Biochemist: The target is a transcriptional coactivator p15 (PC4) C-terminal domain-containing protein from Protostomia: MMFELGKMRFVCVRSFKGKTFIDIREYYNDKGSGQMKPGKKGISLSIDQYEQFKCILDSIDKKINTV

The starting antibody Fv, numbered sequentially along each chain, is: VH: DVQLVESGGGLVQPGGSRKLSCAASGFTSITSTEHWVRQAPEKGLEWVAYIFVGDGDNYYADTVKGRFTISRDNPKNTLFLQMTSLRSEDTAMYYCARVDFALFQLQAILDVWGAGTTVTVSS VL: DIQLTQSPASLAVSLGQRVTISCRASESLSDEDVDLLQWYQQKPGQPPKLLIYAASNLESGVPARFSGSGSGTDFSLNIHPVEEDDIAMYFCQQSRKLPWTFGGGTKLEIK

Structure prediction before any mutation:
């Protein structure tokens, strides 16, 4: 499941070794294959980290308004 | 829904030039590639070139490199194939086709094809 | 370049029978456990129409009597039961490596 964030960035929810991760990453079009491939710029969040991120969204929104 | 409509085909002499157009109706994602694929009479399908809509980066089959130029007018949502130095082996039905990576979980799938336009290279 | 060899080149079957079309690649089409092979149907005077993507995924709106299987270098398209609407050419196509290549096609006719 891939969700667009714009500028070639996507959120991917995937399983690895039985655990679920939320990957937020830049993608590129690979000229060898013509496929979209994950770039080096990104972060993978565990479920626990994603839950913590949701908990701080209001604080982030307030900071956006003061910068 | 997206529809692709090619135009610009016809008869041309060897060594001649021709510019094909492909008008897309509907939304075109910047996370997509647009392709030219050709089918010669009594032969299979041959991939020719693609352009990445987002940044204009492109790639060509060796059989057309240096002779064909793929381009796109993003405001008009129109794909082009400028063909030069045409040869008899370039005679084919030319299709435009689309990959929308978001629709197929970033897999490159040619899911929408135009009806094609015929180029005939003959003396 | 990756060569795709389809067999048979043509066949004729009775309505309701099973058809299996083979596609063999000159090298593996697997990338990160995804097999990058598609199947298309092409009727006379029409462009190719996507049937199956990534070896076994049925495209939306395609009847369930179509299915794809295989992995690595060996793939099959299965049609069961065959209906009159299935008279067409069938092509496999790989998207593992540029230039993307197509199989030579299989012509399906009804007896």

Structural biologist: All structures and effects here are computed predictions, judged at the interface, rather than measurements.

Biochemist: VH Gln107 grazes target Gln35, while VL Trp100 hydrogen-bonds to the target's Ser33 backbone and rests on Gly34. How would binding shift with VH Q107Y and VL W100N?

Structural biologist: It would likely weaken sharply. The mutant has no reliable modelled placement, so losing the tryptophan ring is only a possible cause.

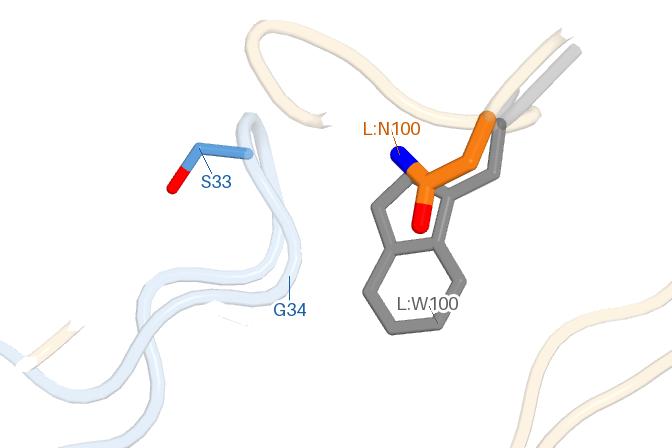
VL W100N beside target Ser33 and Gly34, with old side chains gray, new ones orange and target residues blue. Dashes in these pictures mark polar contacts in a single prediction; only those that persist from model to model count as bonds in the text.

Biochemist: VH Leu106 nestles against target Met2, Phe10, Tyr27 and Met36, and VL Asp31 brushes target Lys37. Do VH L106I and VL D31Q hurt binding?

Structural biologist: Yes, predicted binding suffers. The complex is too uncertain for its contacts to explain why.

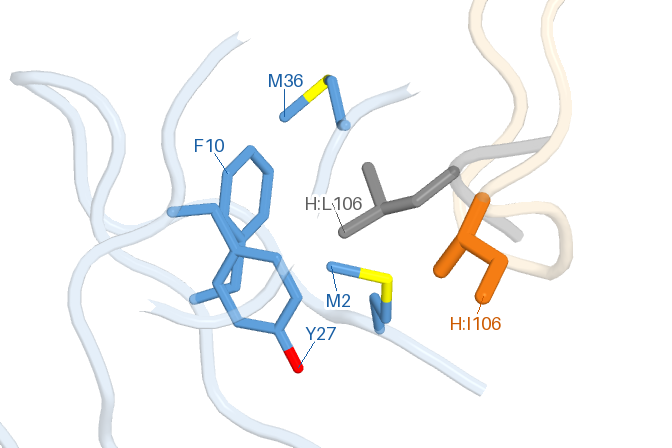
VH L106I with target Met2, Phe10, Tyr27 and Met36.

Biochemist: VH Thr31 hydrogen-bonds to target Glu4 and touches Phe10, while VH Leu103 has no lasting contact. Predict the consequence of VH T31N and L103K for engagement.

Structural biologist: Probably stronger engagement, and this becomes the parent. VH Asn31 keeps both contacts, reaches target Lys7 and hydrogen-bonds to the Gly6 and Met8 backbones. Its amide, both donor and acceptor, plausibly suits these polar groups. VH Lys103 makes no steady contact, though I cannot exclude a contribution.

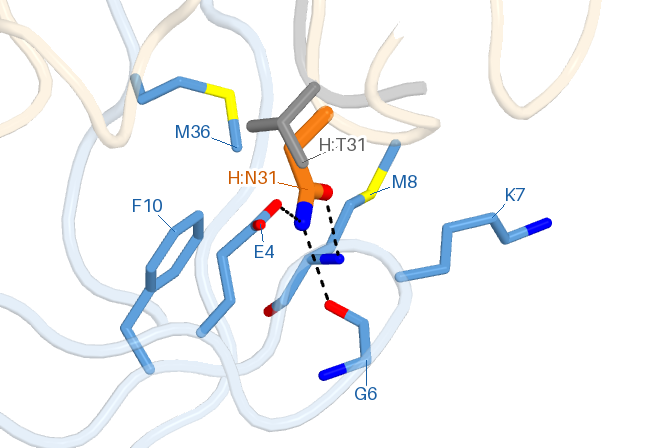
VH T31N with target Glu4, Gly6, Lys7, Met8 and Phe10.

Biochemist: VH Ala102 touches target Glu4, and VH Leu106 now meets target Met2, Phe10 and Tyr27. How would binding respond to VH A102P and L106I?

Structural biologist: It would likely weaken. The proline contacts target Phe10 instead, and the isoleucine adds Met36, but VL Ser95 loses a hydrogen bond to target Gln35. Either residue may restrict the loop's shape.

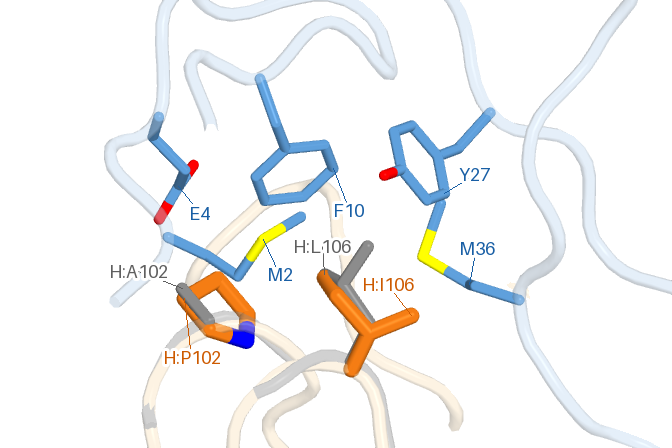
VH A102P and L106I with target Met2, Glu4, Phe10, Tyr27 and Met36.

Biochemist: VH Ser29 and Asn31 both hydrogen-bond to target Glu4. Do VH S29V and N31S hurt?

Structural biologist: Yes, badly, in the prediction. Both replacements only skim Glu4, and the bonds to the target's Gly6 and Met8 backbones disappear. Valine lacks a hydroxyl, and serine is probably too short to replace the amide.

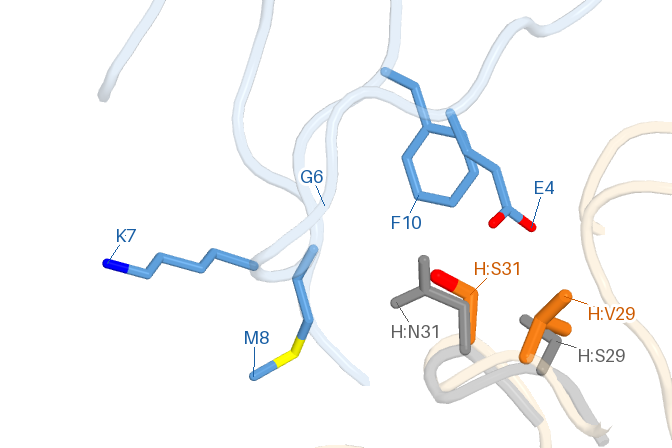
VH S29V and N31S with target Glu4, Gly6, Met8 and Phe10.

Biochemist: VH Asn58 just reaches target Lys31, and VH Leu106 sits against target Met2, Phe10 and Tyr27. What do you predict for VH N58E and L106F?

Structural biologist: Probably weaker engagement. The glutamate finds no stable partner. The phenylalanine adds target Met36, but VH Ile30 and Asn31 lose target Lys7, and the Gly6 backbone bond goes. The larger ring may displace the neighbouring loop.

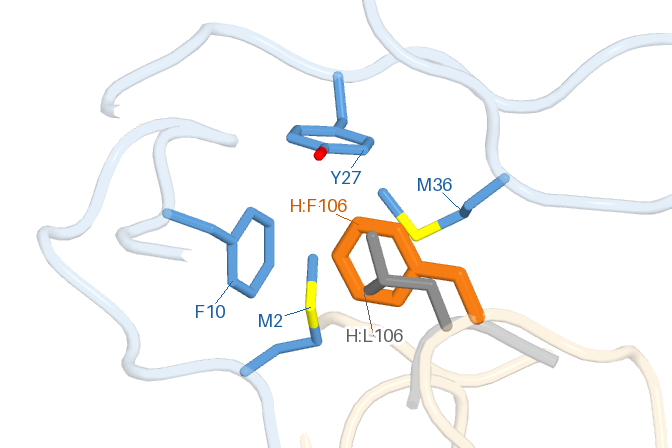
VH L106F with target Met2, Phe10, Tyr27 and Met36.

Biochemist: VH Tyr50 hydrogen-bonds to target Asn29 and touches Gly34, while VH Tyr59 grazes target Lys31. How would binding shift with VH Y50R and Y59F?

Structural biologist: It would probably not shift, so the parent stays. The arginine keeps the Asn29 bond, and the phenylalanine has no steady contact. Some packing is lost, perhaps offset by VH Leu106 regaining target Met36.

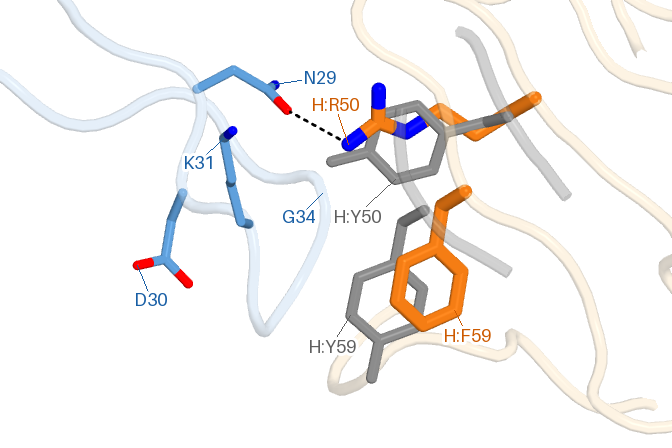
VH Y50R and Y59F with target Asn29, Lys31 and Gly34.

Biochemist: VH Gly54 scarcely meets target Lys7, and VH Leu106 still contacts target Met2, Phe10 and Tyr27. Do VH G54I and L106G hurt?

Structural biologist: No, they are predicted to help, and both carry forward. The isoleucine lies against target Lys7 and Met8, while the glycine makes a backbone-to-backbone hydrogen bond with Met36. VH Ala102 forms another with target Met2, and VH Gln105 reaches target Met1. Removing the leucine may let the loop settle closer, though the isoleucine's packing could matter as much.

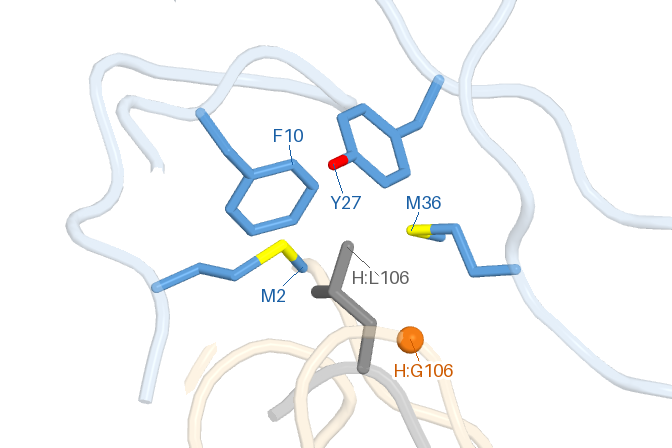
VH L106G with target Met2, Phe10, Tyr27 and Met36.

Biochemist: VH Asp57 forms a salt bridge with target Lys31. VL Leu98 touches target Ser33 and shares a backbone bond with Gly32. Predict the consequence of VH D57A and VL L98F.

Structural biologist: Probably no change in engagement, so neither is kept. The phenylalanine retains the bond and spreads across target Lys31 through Gly34, but the salt bridge vanishes. Gain and loss may cancel.

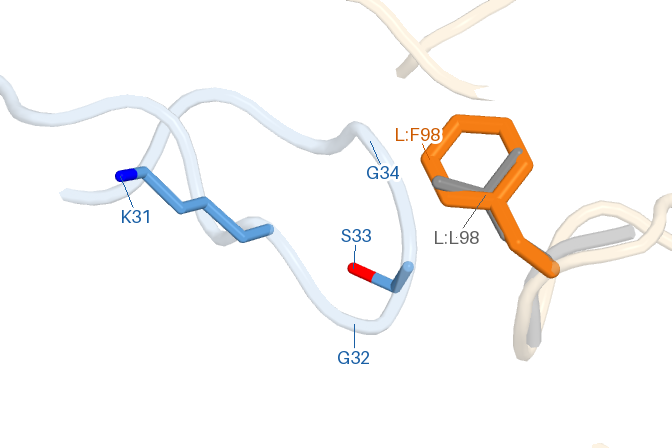
VL L98F with target Lys31 through Gly34.

Biochemist: VH Asn31 bonds to target Glu4 and the Gly6 and Met8 backbones, and VH Asp57 pairs with target Lys31. How would VH N31D and D57L shift binding?

Structural biologist: It would likely weaken greatly. VH Asp31 puts a negative charge beside target Glu4 and loses the Gly6 bond, while the leucine abandons Lys31. Repulsion probably compounds the missing salt bridge.

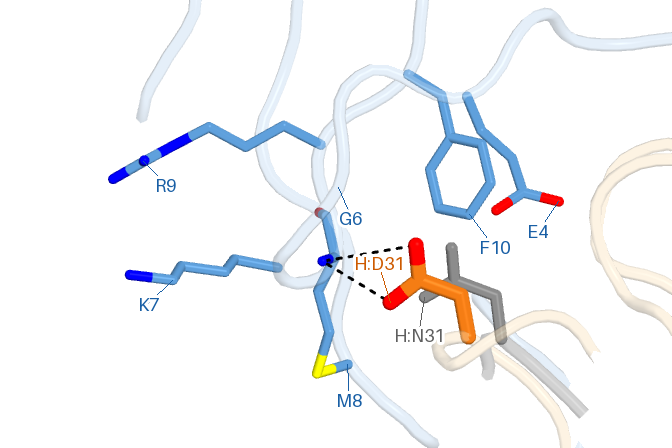
VH N31D with target Glu4, Gly6, Met8 and Phe10.

Biochemist: VH Phe52 leans on target Met8 and Met36, and VH Phe101 on target Gln35 and Met36. Do VH F52I and F101M hurt?

Structural biologist: Yes, modelled binding falls steeply. The isoleucine reaches only target Asn29, the methionine retains only Met36, and VH Gly106 loses its backbone bond. Broad aromatic faces probably fit the target's methionines better.

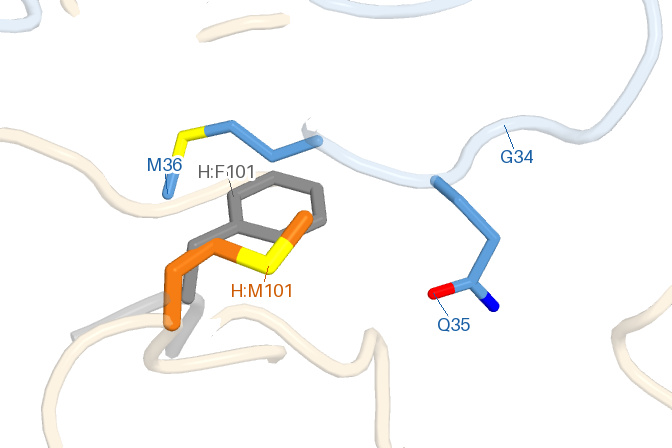
VH F101M with target Gly34, Gln35 and Met36.

Biochemist: VH Phe101 and Gly106 both hold target Met36, by ring and backbone respectively. What do you predict for VH F101L and G106R?

Structural biologist: Probably much weaker engagement. The leucine touches target Met8 and Met36, and the arginine touches Met2, Tyr27 and Met36. However, the backbone bond disappears and VH Phe52 loses target Met36, suggesting that the new side chains disrupt a close fit.

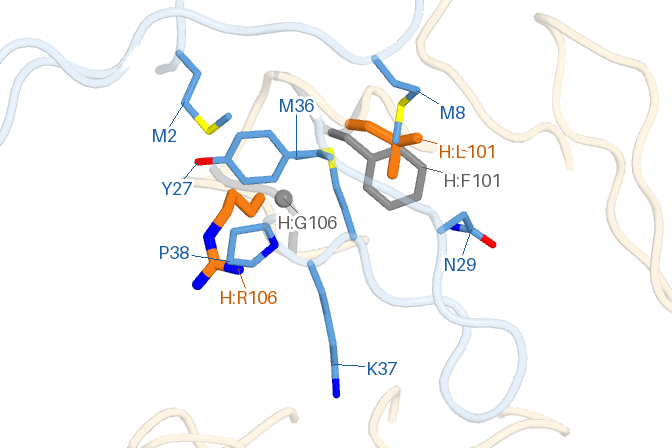
VH F101L and G106R with target Met2, Met8, Tyr27 and Met36.

Biochemist: Return to VH Asn31 at target Glu4 and VH Asp57 at target Lys31. How would binding shift with VH N31D and D57S?

Structural biologist: It would likely weaken. The new aspartate again faces Glu4's like charge. The serine hydrogen-bonds to Lys31, which may explain why the setback is smaller than with leucine there.

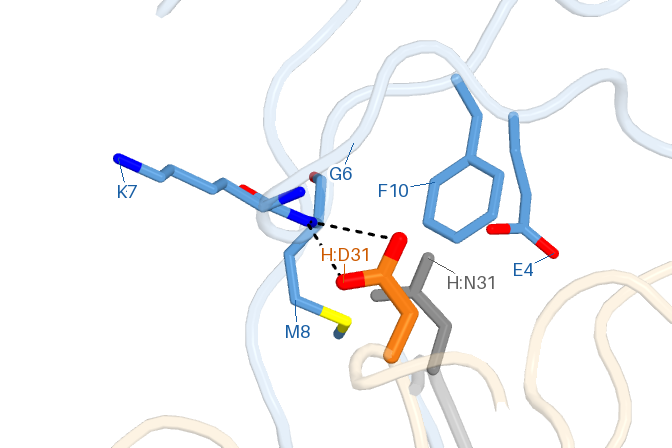
VH N31D with target Glu4, Lys7, Met8 and Phe10.

Biochemist: VH Ala102 bonds to the target's Met2 backbone and touches Glu4 and Phe10. VH Gln105 rests on target Met1 and Met2. Do VH A102L and Q105L hurt?

Structural biologist: Yes, they are expected to. The leucines preserve most of those contacts, but VH Ser29 loses its bond to target Glu4, and VH Asn31 loses both bonds to the target backbone. Extra bulk may disturb that polar network.

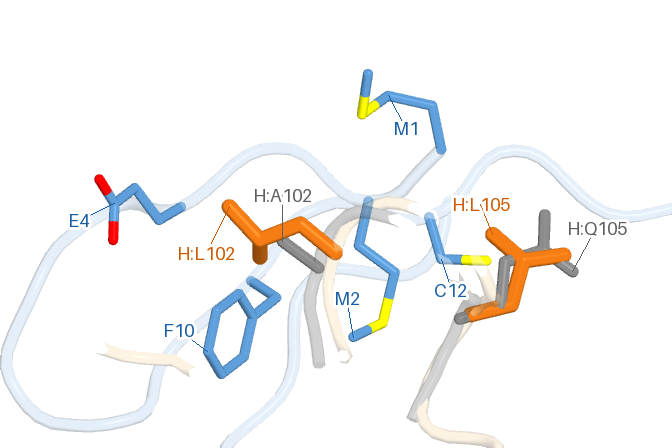
VH A102L and Q105L with target Met1, Met2, Glu4 and Phe10.

Biochemist: VH Ala108 touches target Gln35 and bonds to it through its own backbone, while VH Asn31 holds target Glu4. Predict the consequence of VH N31D and A108T.

Structural biologist: Probably far weaker engagement. The threonine bonds to the target's Met36 backbone instead, and VH Gly106 loses its bond there. The aspartate again sits near target Glu4. All three mutants carrying it fare worse, which suggests repulsion, although none isolates it.

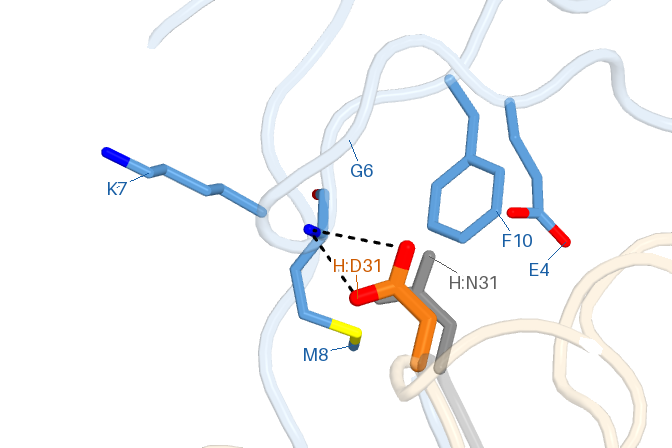
VH N31D with target Glu4, Gly6, Met8 and Phe10.

Biochemist: VL Leu98 contacts target Gly32 and Ser33, and VL Trp100 bonds to the target's Ser33 backbone and touches Gly34. How would binding shift with VL L98F and W100Y?

Structural biologist: It would probably strengthen, making this the parent. Both hydrogen bonds survive. The phenylalanine covers target Lys31 through Gly34, the tyrosine lies against Ser33, and VH Phe101 gains target Gly34. Flat rings may suit this glycine-rich turn. Since VL L98F gives no net gain alongside VH D57A, the tyrosine, the retained salt bridge or both could make the difference.

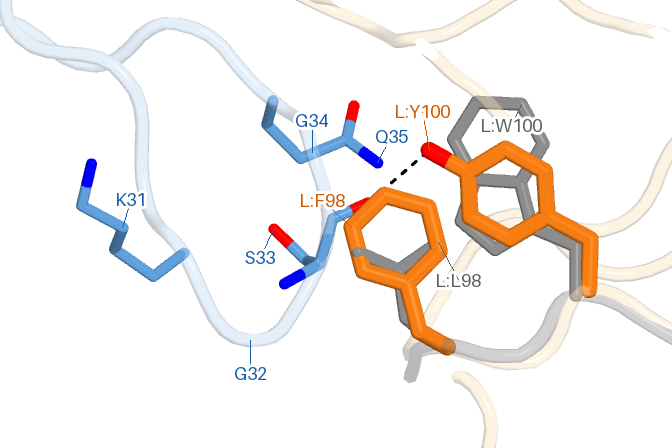
VL L98F and W100Y with target Lys31 through Gln35.

Biochemist: VH Ala102 contacts target Met2, Glu4 and Phe10, and VL Arg96 brushes target Ser33. Do VH A102K and VL R96Y hurt?

Structural biologist: Yes, predicted binding weakens. The lysine keeps those contacts and even adds a salt bridge with Glu4, while the tyrosine only grazes Ser33. The contacts do not explain this result.

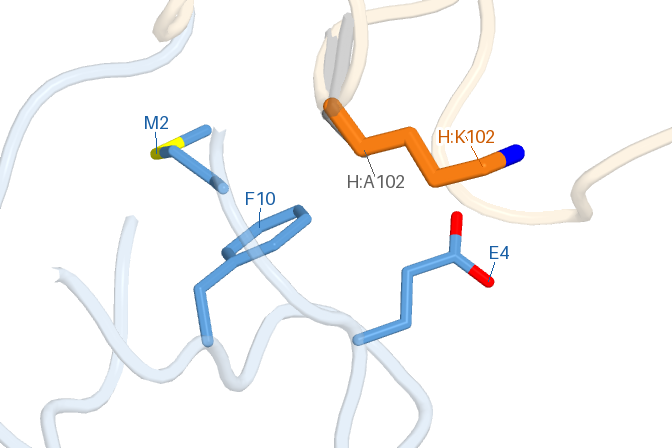
VH A102K with target Met2, Glu4 and Phe10.

Biochemist: Which design comes out best overall?

Structural biologist: The one carrying VH T31N, G54I, L103K and L106G with VL L98F and W100Y. It is predicted to bind far better than the start, with moderate confidence in its interface: VH: DVQLVESGGGLVQPGGSRKLSCAASGFTSINSTEHWVRQAPEKGLEWVAYIFVIDGDNYYADTVKGRFTISRDNPKNTLFLQMTSLRSEDTAMYYCARVDFAKFQGQAILDVWGAGTTVTVSS VL: DIQLTQSPASLAVSLGQRVTISCRASESLSDEDVDLLQWYQQKPGQPPKLLIYAASNLESGVPARFSGSGSGTDFSLNIHPVEEDDIAMYFCQQSRKFPYTFGGGTKLEIK

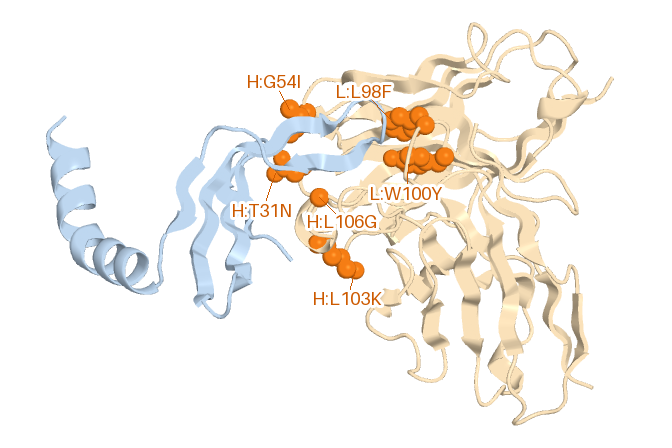
The final complex, with the target pale blue, the binder pale orange and changed side chains as orange spheres.

Biochemist: What does this target want from a binder?

Structural biologist: The predictions favor neutral hydrogen-bonding side chains, VH Ser29 and Asn31, at target Glu4. They favor aromatic VH Phe52 and Phe101 around target Met36, and hydrophobic VH Ile54 against target Lys7 and Met8. Small VH Ala102, Gly106 and Ala108 appear to let the binder's backbone bond to target Met2, Met36 and Gln35. Aromatic VL Phe98 and Tyr100 cover the target's turn from Lys31 to Gly34, with acidic VH Asp57 pairing with that lysine.

Because the mutations come in pairs, individual preferences remain inferences. Still, the predictions argue against an acid at VH 31, bulk at VH 102 or 106, and removing the rings at VH 52, VH 101 or VL 100. Added side-chain contacts do not reliably make up for disturbed backbone hydrogen bonds.